Tuning a minibinder against a STAS/SEC14 domain-containing protein

The target was a STAS/SEC14 domain-containing protein from Bacillota.

Target sequence: MLNRKSPGGSMFPYYYKGGEIHCLKFGSMYQRYDDFLKVMIAEEEFIRSTHKQLRVWVDFYKTDLKQEGLVVFVDFLLRIQEQLVKLSIVGLSFSNVYRCKKLLKKAGITLPVQFFKDPEDAKTWLVHERA

Starting minibinder: GLRQVTEALRRYRQLSREYPVDPGLAERFLRLAARAKQLGGADRQDYLGAARRVLGLVASVARQ

In silico complex, binder last:
């Protein structure tokens, strides 16, 4: 498969410590909810087009989604969860981590999800074989 | 409440009669509104808020 950029700007495929991972670049959107929606929808279509089982990390640095945006994000995960092996998330505030965890539980998401402060830890966890 | 979910659905139907709507955005709106209809209390308000935000984007894109 030829190298390309995802709609959010991530190189695809991308390999970290020998494992293929994909980054959802949802950062630096601040409170621009429409920009977030547009990128998220485009990335969903992109992920579907890969027909791959993916290890994904999400960067929310400098994006404040509030409750409604987190609901849409969790719905997005529900829509593609059959293509997600593991998901790690960085860049959420403590309060938004709490909100996101509650929403994930209520939605019944069963795939492994972990929150990190450091993107290197998030990427390392993705390529680790334990779920 | 539930009346607000019904209002959002009416607004969507009116918009879809007047403009060609993006199918992907429309599907997302309808999914969120259906979840809000099924839920109660704070959970309903969360999904209603999300649905309204998506509906705003449906309208914006449809009018361009």
């Amino acid at each position: 498969m030829l190298n390309r950029k995802s709609p959010g700007g991530s190189m695809f495929p991308y390999y970290y410590k020998g494992g293929e991972i994909h980054c959802l670049k949802f950062g630096s959107m601040y409170q621009r909810y429409d920009d977030f929606l547009k990128v998220m929808i485009a990335e969903e279509e992109f992920i579907r087009s890969t027909h791959k089982q993916l290890r994904v990390w999400v960067d929310f640095y400098k994006t404040d989604l509030k409750q409604e945006g987190l609901v849409v994000f969790v719905d997005f995960l529900l829509r593609i969860q059959e293509q997600l092996v593991k998901l790690s998330i960085v860049g959420l505030s403590f309060s938004n981590v709490y909100r996101c965890k509650k929403l994930l539980k209520k939605a019944g998401i069963t795939l492994p999800v972990q929150f990190f402060k450091d993107p290197e830890d998030a990427k390392t966890w993705l390529v680790h074989e334990r779920a | 409440g539930l009346r607000q979910v019904t209002e959002a659905l009416r607004r969507y139907r009116q918009l879809s009669r007047e403009y060609p709507v993006d199918p992907g955005l429309a599907e997302r709106f309808l999914r969120l509104a259906a979840r809000a209809k099924q839920l109660g209390g704070a959970d309903r308000q969360d999904y209603l808020g999300a649905a309204r935000r998506v509906l705003g984007l449906v309208a914006s894109v449809a009018r361009q």

However plausible they look, the structures and binding effects described here were predicted, not measured.

The first mutant swapped Ala42 to Glu in the binder's third helix, and the modelled interface was about as good as before. Alanine had no steady partner, and glutamate only grazed the target's Lys102 and Lys106. Opposite charges nearby apparently offered little without a salt bridge, and the starting design remained the baseline.

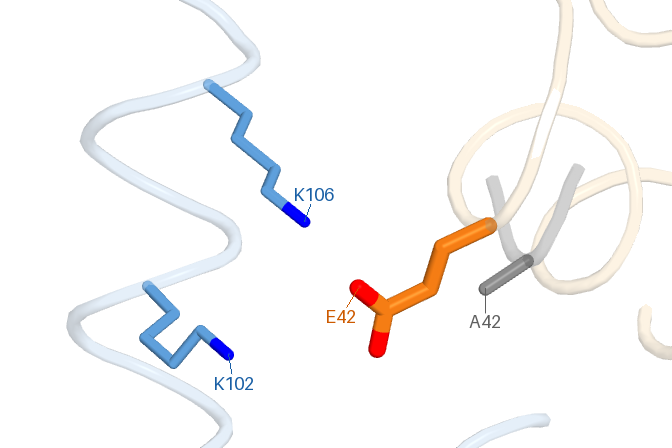
Ala42 to Glu, with the old side chain in gray, the new one in orange and the target's Lys102 and Lys106 in blue. Here and below, any dashes link polar atoms that lie close in one sampled model; some don't hold up in repeat predictions, and the text doesn't count them.

Swapping Leu57 to Ser, farther along that helix, was predicted to impair binding severely. Leucine had rested against the target's Asp34, Leu37 and Lys38, and with serine the binder could not be placed reliably. This baseline probably depended on the nonpolar surface that leucine supplied.

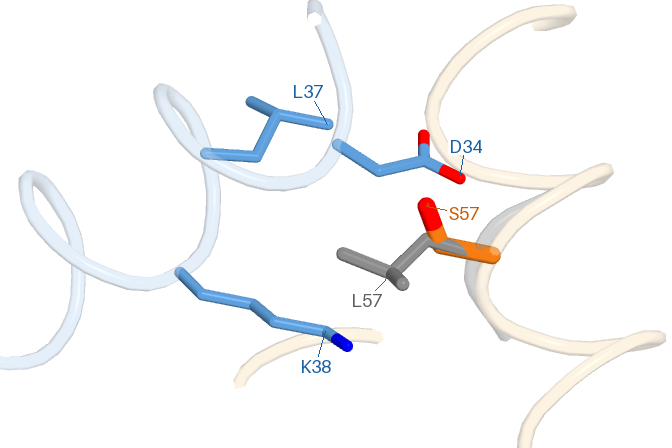
Leu57 to Ser, laid onto the earlier pose beside the target's Asp34, Leu37 and Lys38.

With Ala50 to Arg, also in the third helix, the modelled interface deteriorated sharply. Alanine's methyl group had sat against the target's Val71, whereas the mutant found no convincing fit. A long, charged side chain likely had no room at such a close, nonpolar contact.

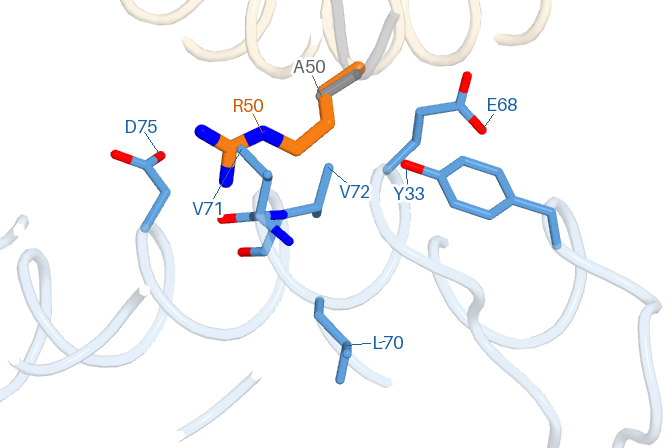
Ala50 to Arg, overlaid on the earlier pose near target residues including Glu68, Val71 and Val72.

Changing Ser60 to Arg, near the end of the third helix, was predicted to improve binding. Serine had made no consistent contact, but arginine formed a salt bridge with the target's Asp34, presumably helped by its reach as well as its positive charge. This mutant became the baseline.

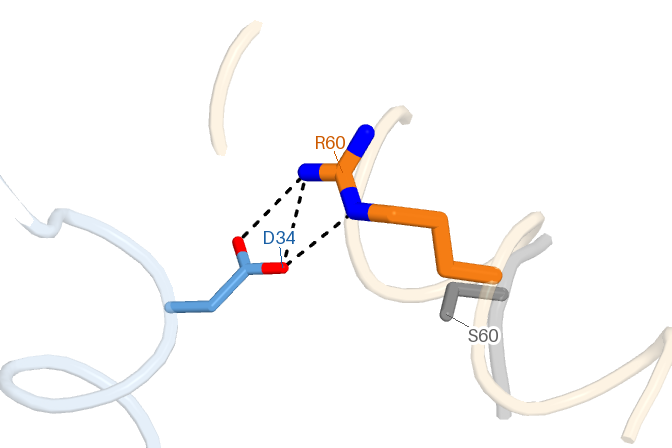
Ser60 to Arg, shown with the target's Asp34.

The swap of Asp43 to Pro, early in the third helix, was predicted to impair binding greatly. Aspartate had leaned on the target's Lys106 and formed a salt bridge with it. Proline, which gave no dependable bound structure, removed that charge and may also have disturbed the helix.

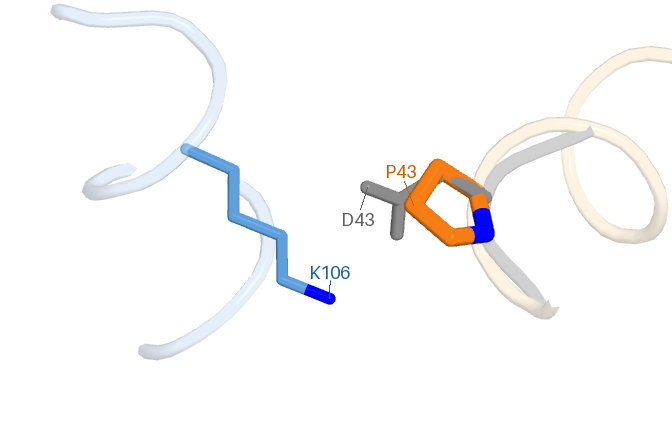
Asp43 to Pro, laid onto the earlier pose beside the target's Lys106.

Asp46 to Met, one turn along, made the modelled interface deteriorate badly. Aspartate had touched the target's Gln67 and Val71 and hydrogen-bonded to the former. Methionine lay against the target's Gln67 and Leu103 without that bond, while binder Ala50 picked up target Glu68. The longer side chain may have fitted poorly despite these new contacts.

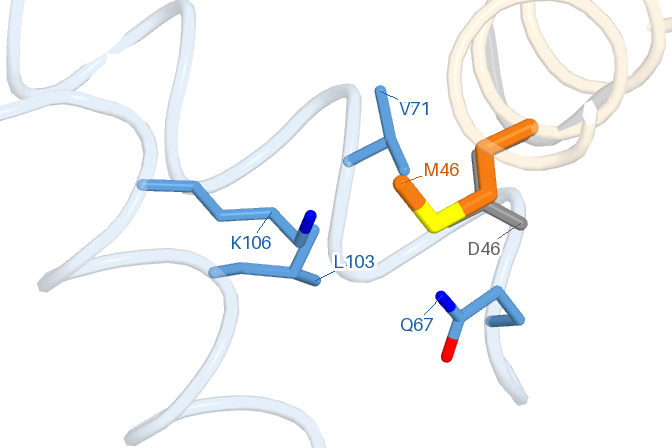
Asp46 to Met, with the target's Gln67, Val71, Leu103 and Lys106.

Back at position 43, swapping Asp43 to Leu was predicted to impair binding heavily. Leucine could not replace the salt bridge to the target's Lys106, and the binder's placement became uncertain. Since leucine suits helices well, the lost charge seemed a likelier cause than backbone strain.

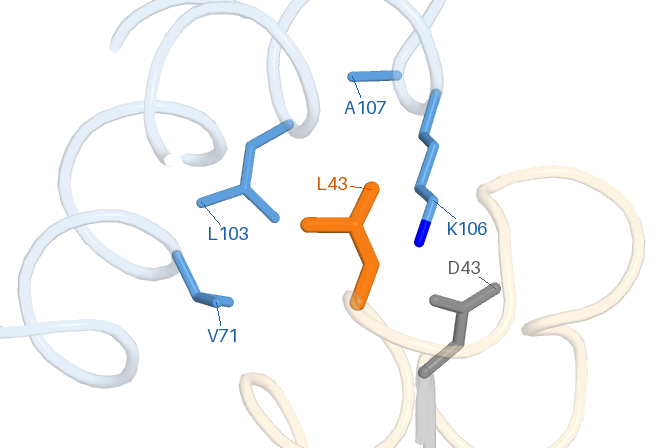
Asp43 to Leu, overlaid on the earlier pose with the target's Val71, Leu103, Lys106 and Ala107.

After the swap of Tyr47 to Leu in the third helix, the modelled interface deteriorated markedly. Tyrosine had covered the target's Val71, and no trustworthy complex emerged without it. Being hydrophobic was apparently not enough, which suggested a role for the ring's size or flat shape.

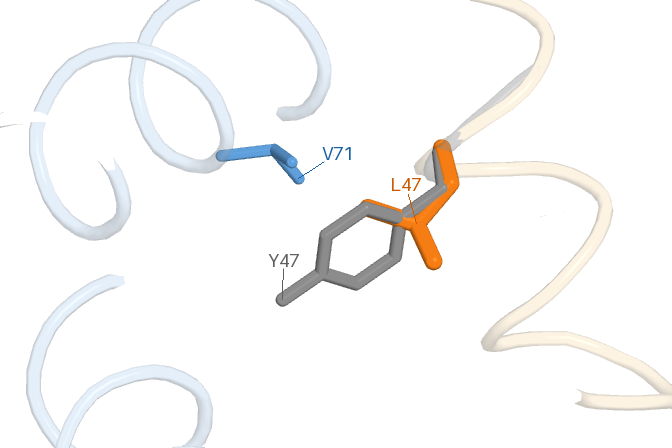
Tyr47 to Leu, laid onto the earlier pose next to the target's Val71.

Asp43 to Glu was predicted to impair binding substantially. Glutamate kept the negative charge and still touched the target's Lys106, but the salt bridge disappeared. Its extra methylene group probably put the charge out of position.

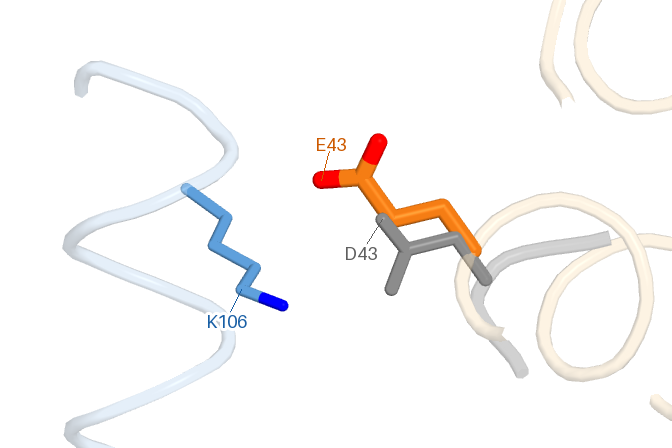
Asp43 to Glu, beside the target's Lys106.

With Arg53 to Pro, in the middle of the third helix, the modelled interface deteriorated steeply. Arginine had lain along the target's Tyr33 and Glu68, pairing its charge with the latter, and the mutant had no clear docking position. Proline lacks the backbone hydrogen a helix needs, so it may have kinked the binding surface.

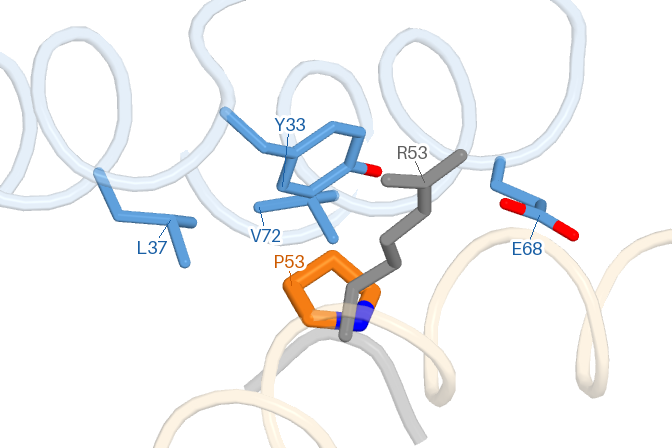
Arg53 to Pro, overlaid on the earlier pose with the target's Tyr33, Leu37, Glu68 and Val72.

With Arg53 to Phe, the modelled interface improved. The ring gave up the salt bridge but stayed against the target's Tyr33 and Glu68 and also reached Val72, suggesting that this partly nonpolar patch suited an aromatic group. Elsewhere, binder Arg31 gained packing against target Arg79, while the binder's Asp43, Asp46 and Val54 lost theirs against the target's Lys106, Gln67 and Leu37, respectively. Phe53 joined Arg60 in the baseline.

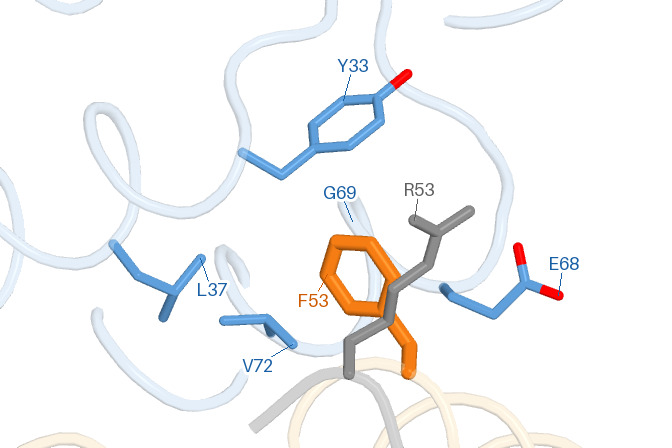
Arg53 to Phe, among the target's Tyr33, Leu37, Glu68, Gly69 and Val72.

Swapping Asp46 to Phe was predicted to impair binding severely. In this baseline, aspartate hydrogen-bonded to the target's Gln67, touched its Val71 and formed a salt bridge with its Lys106. Phenylalanine simply rested on Gln67 and Lys106 and, like methionine, was probably too large for the site.

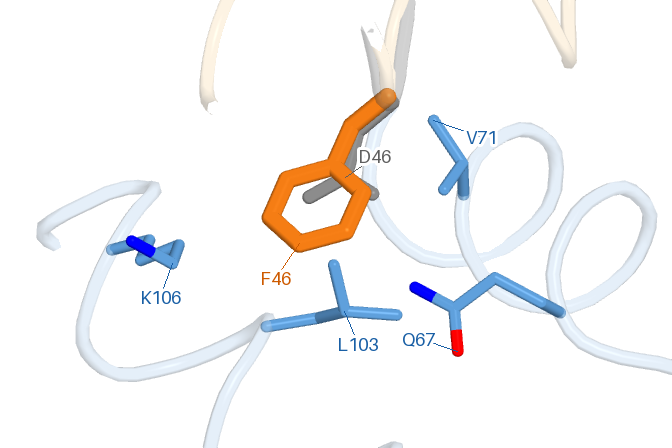
Asp46 to Phe, with the target's Gln67, Val71, Leu103 and Lys106.

Asp46 to Val left predicted binding essentially unchanged. Valine only brushed the target's Gln67, Val71 and Leu103, while binder Val54 regained contact with target Leu37. Aspartate's polar bonds thus seemed dispensable, pointing to size as the trouble with the larger replacements. The baseline kept Asp46.

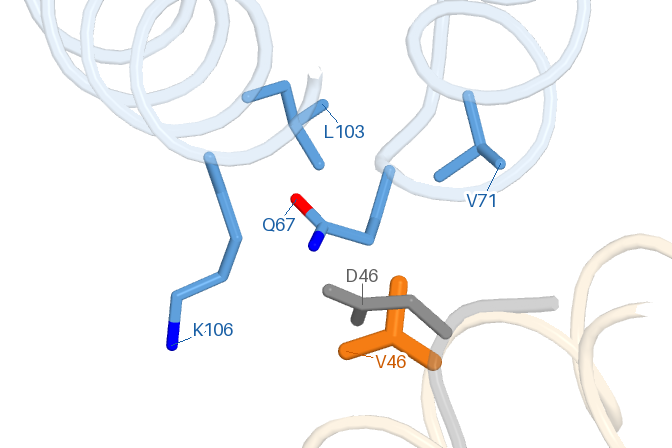
Asp46 to Val, near the target's Gln67, Val71, Leu103 and Lys106.

The Tyr47 to Lys swap made the modelled interface deteriorate drastically. Without the ring against the target's Val71, the binder again had no well-defined position. Flexible, charged lysine presumably could not supply the broad surface that leucine had also lacked.

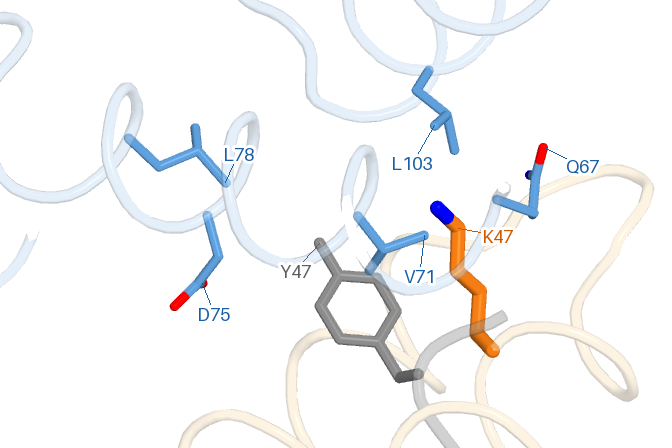
Tyr47 to Lys, laid onto the earlier pose near target residues including Val71, Asp75 and Leu78.

In the binder's second helix, Arg28 to Met was predicted to impair binding. Arginine had formed a salt bridge with the target's Glu44 and touched its Ile41 and Arg79, despite the latter's like charge. Methionine instead met the target's Leu37, Ile41 and Val72. Binder Glu27 also lost its bridge to target Arg79, and the binder's Arg31 and Phe53 lost packing against the target's Asp75 and Val72, respectively. The new nonpolar contacts apparently could not repay these losses.

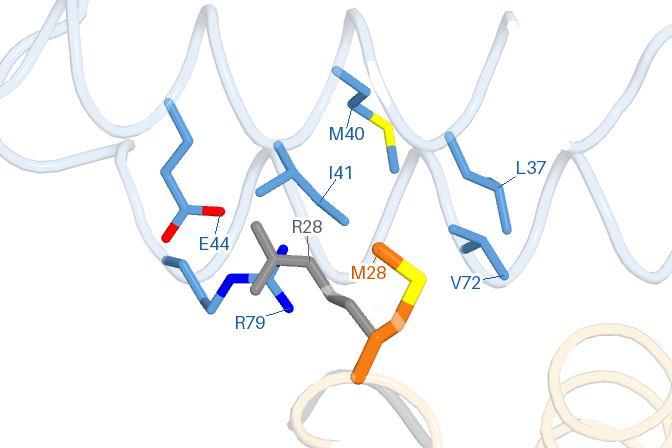
Arg28 to Met, with target residues including Leu37, Ile41, Glu44, Val72 and Arg79.

Next door, Glu27 to Tyr caused the modelled interface to deteriorate greatly. A salt bridge with the target's Arg79 gave way to simple packing, and binder Arg28 stopped resting on that residue. Glutamate may have been offsetting the repulsion between Arg79 and the binder's Arg28 and Arg31.

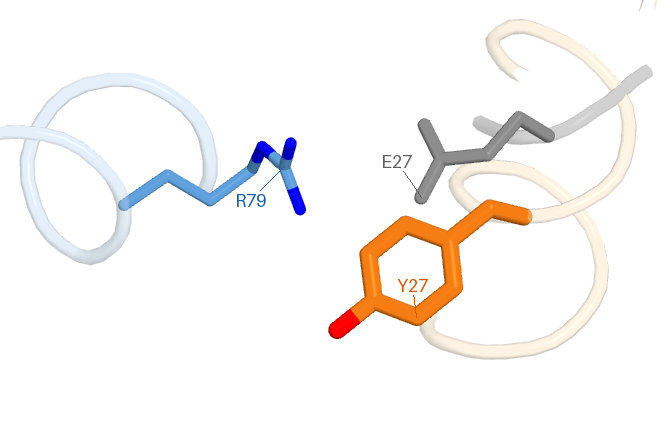
Glu27 to Tyr, beside the target's Arg79.

Leu57 to Ser, tried now alongside Phe53 and Arg60, was predicted to improve binding. Leucine's contacts with the target's Tyr33, Asp34 and Leu37 were replaced by a hydrogen bond to Asp34. The same swap had been very costly in the starting design, so perhaps the two new neighbors now secured this end of the helix and freed the position for a small polar group. Ser57 was carried into the baseline.

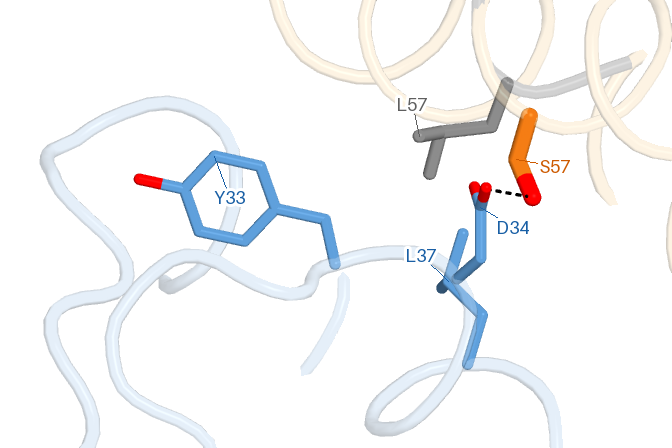
Leu57 to Ser, with the target's Tyr33, Asp34 and Leu37.

When Arg28 to Met was repeated on this baseline, the modelled interface deteriorated again. The binder sat differently, with methionine against the target's Tyr33, Leu37 and Glu68, whereas arginine had engaged its Ile41, Glu44 and Arg79. The lost salt bridge to Glu44 may have helped set the binder's orientation.

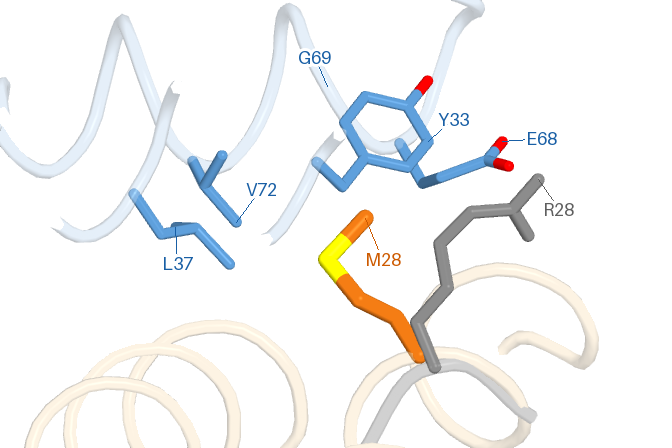
Arg28 to Met, with the old binder laid onto the new pose near target residues including Tyr33, Leu37 and Glu68.

Revisiting Asp43 to Glu left the modelled interface about level with the baseline, and the swap was not kept. The salt bridge to the target's Lys106 again vanished, leaving only a glancing contact. Binder Asp46 also bridged to Lys106 in this baseline, which may explain why the loss mattered less than before.

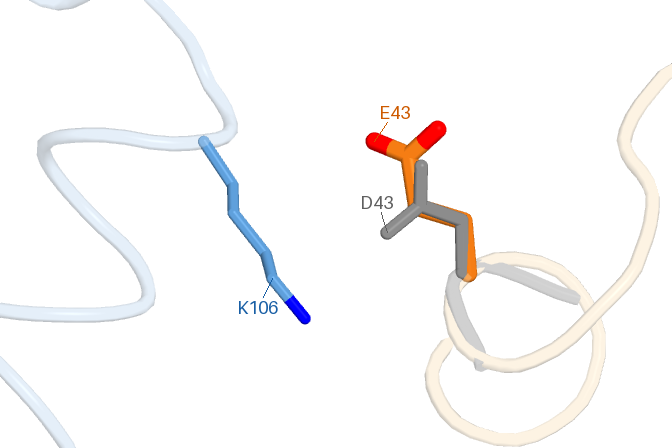
Asp43 to Glu, shown with the target's Lys106.

The best design of the series combined Arg53 to Phe, Leu57 to Ser and Ser60 to Arg. Its interface was modelled with confidence, and its predicted binding was far better than that of the start.

Best design: GLRQVTEALRRYRQLSREYPVDPGLAERFLRLAARAKQLGGADRQDYLGAARFVLGSVARVARQ

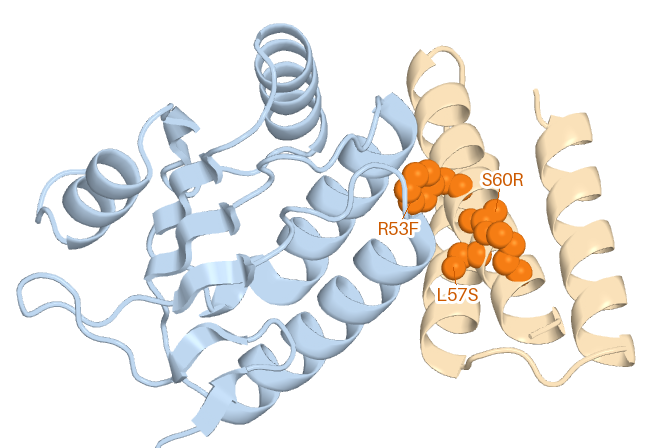
The whole final complex, with the target in pale blue, the binder in pale orange and the side chains that differ from the start as orange spheres.

Overall, the predictions favored a nonpolar center on the binder's third helix. That meant aromatic Tyr47 and small Ala50 against the target's Val71, and Phe53 on the target patch formed by Tyr33, Leu37, Glu68, Gly69 and Val72. The binder's Leu25, Leu32 and Val54 added packing but were never varied.

Around this center, they favored polar side chains matched in charge and reach. The binder's Glu27, Arg28 and Arg31 paired with the target's Arg79, Glu44 and Asp75, respectively. Short, acidic Asp43 and Asp46 faced target Lys106, although valine was tolerated at 46. Arg60 and Ser57 engaged target Asp34, with serine favored only once Phe53 and Arg60 were present.

The predictions argued against proline at binder positions 43 and 53, large side chains at 46 and 50, losing the ring at 47, and removing the charge at 27, 28 or 43. Even glutamate at 43 was neutral at best, and like serine at 57, its predicted effect depended on the rest of the binder.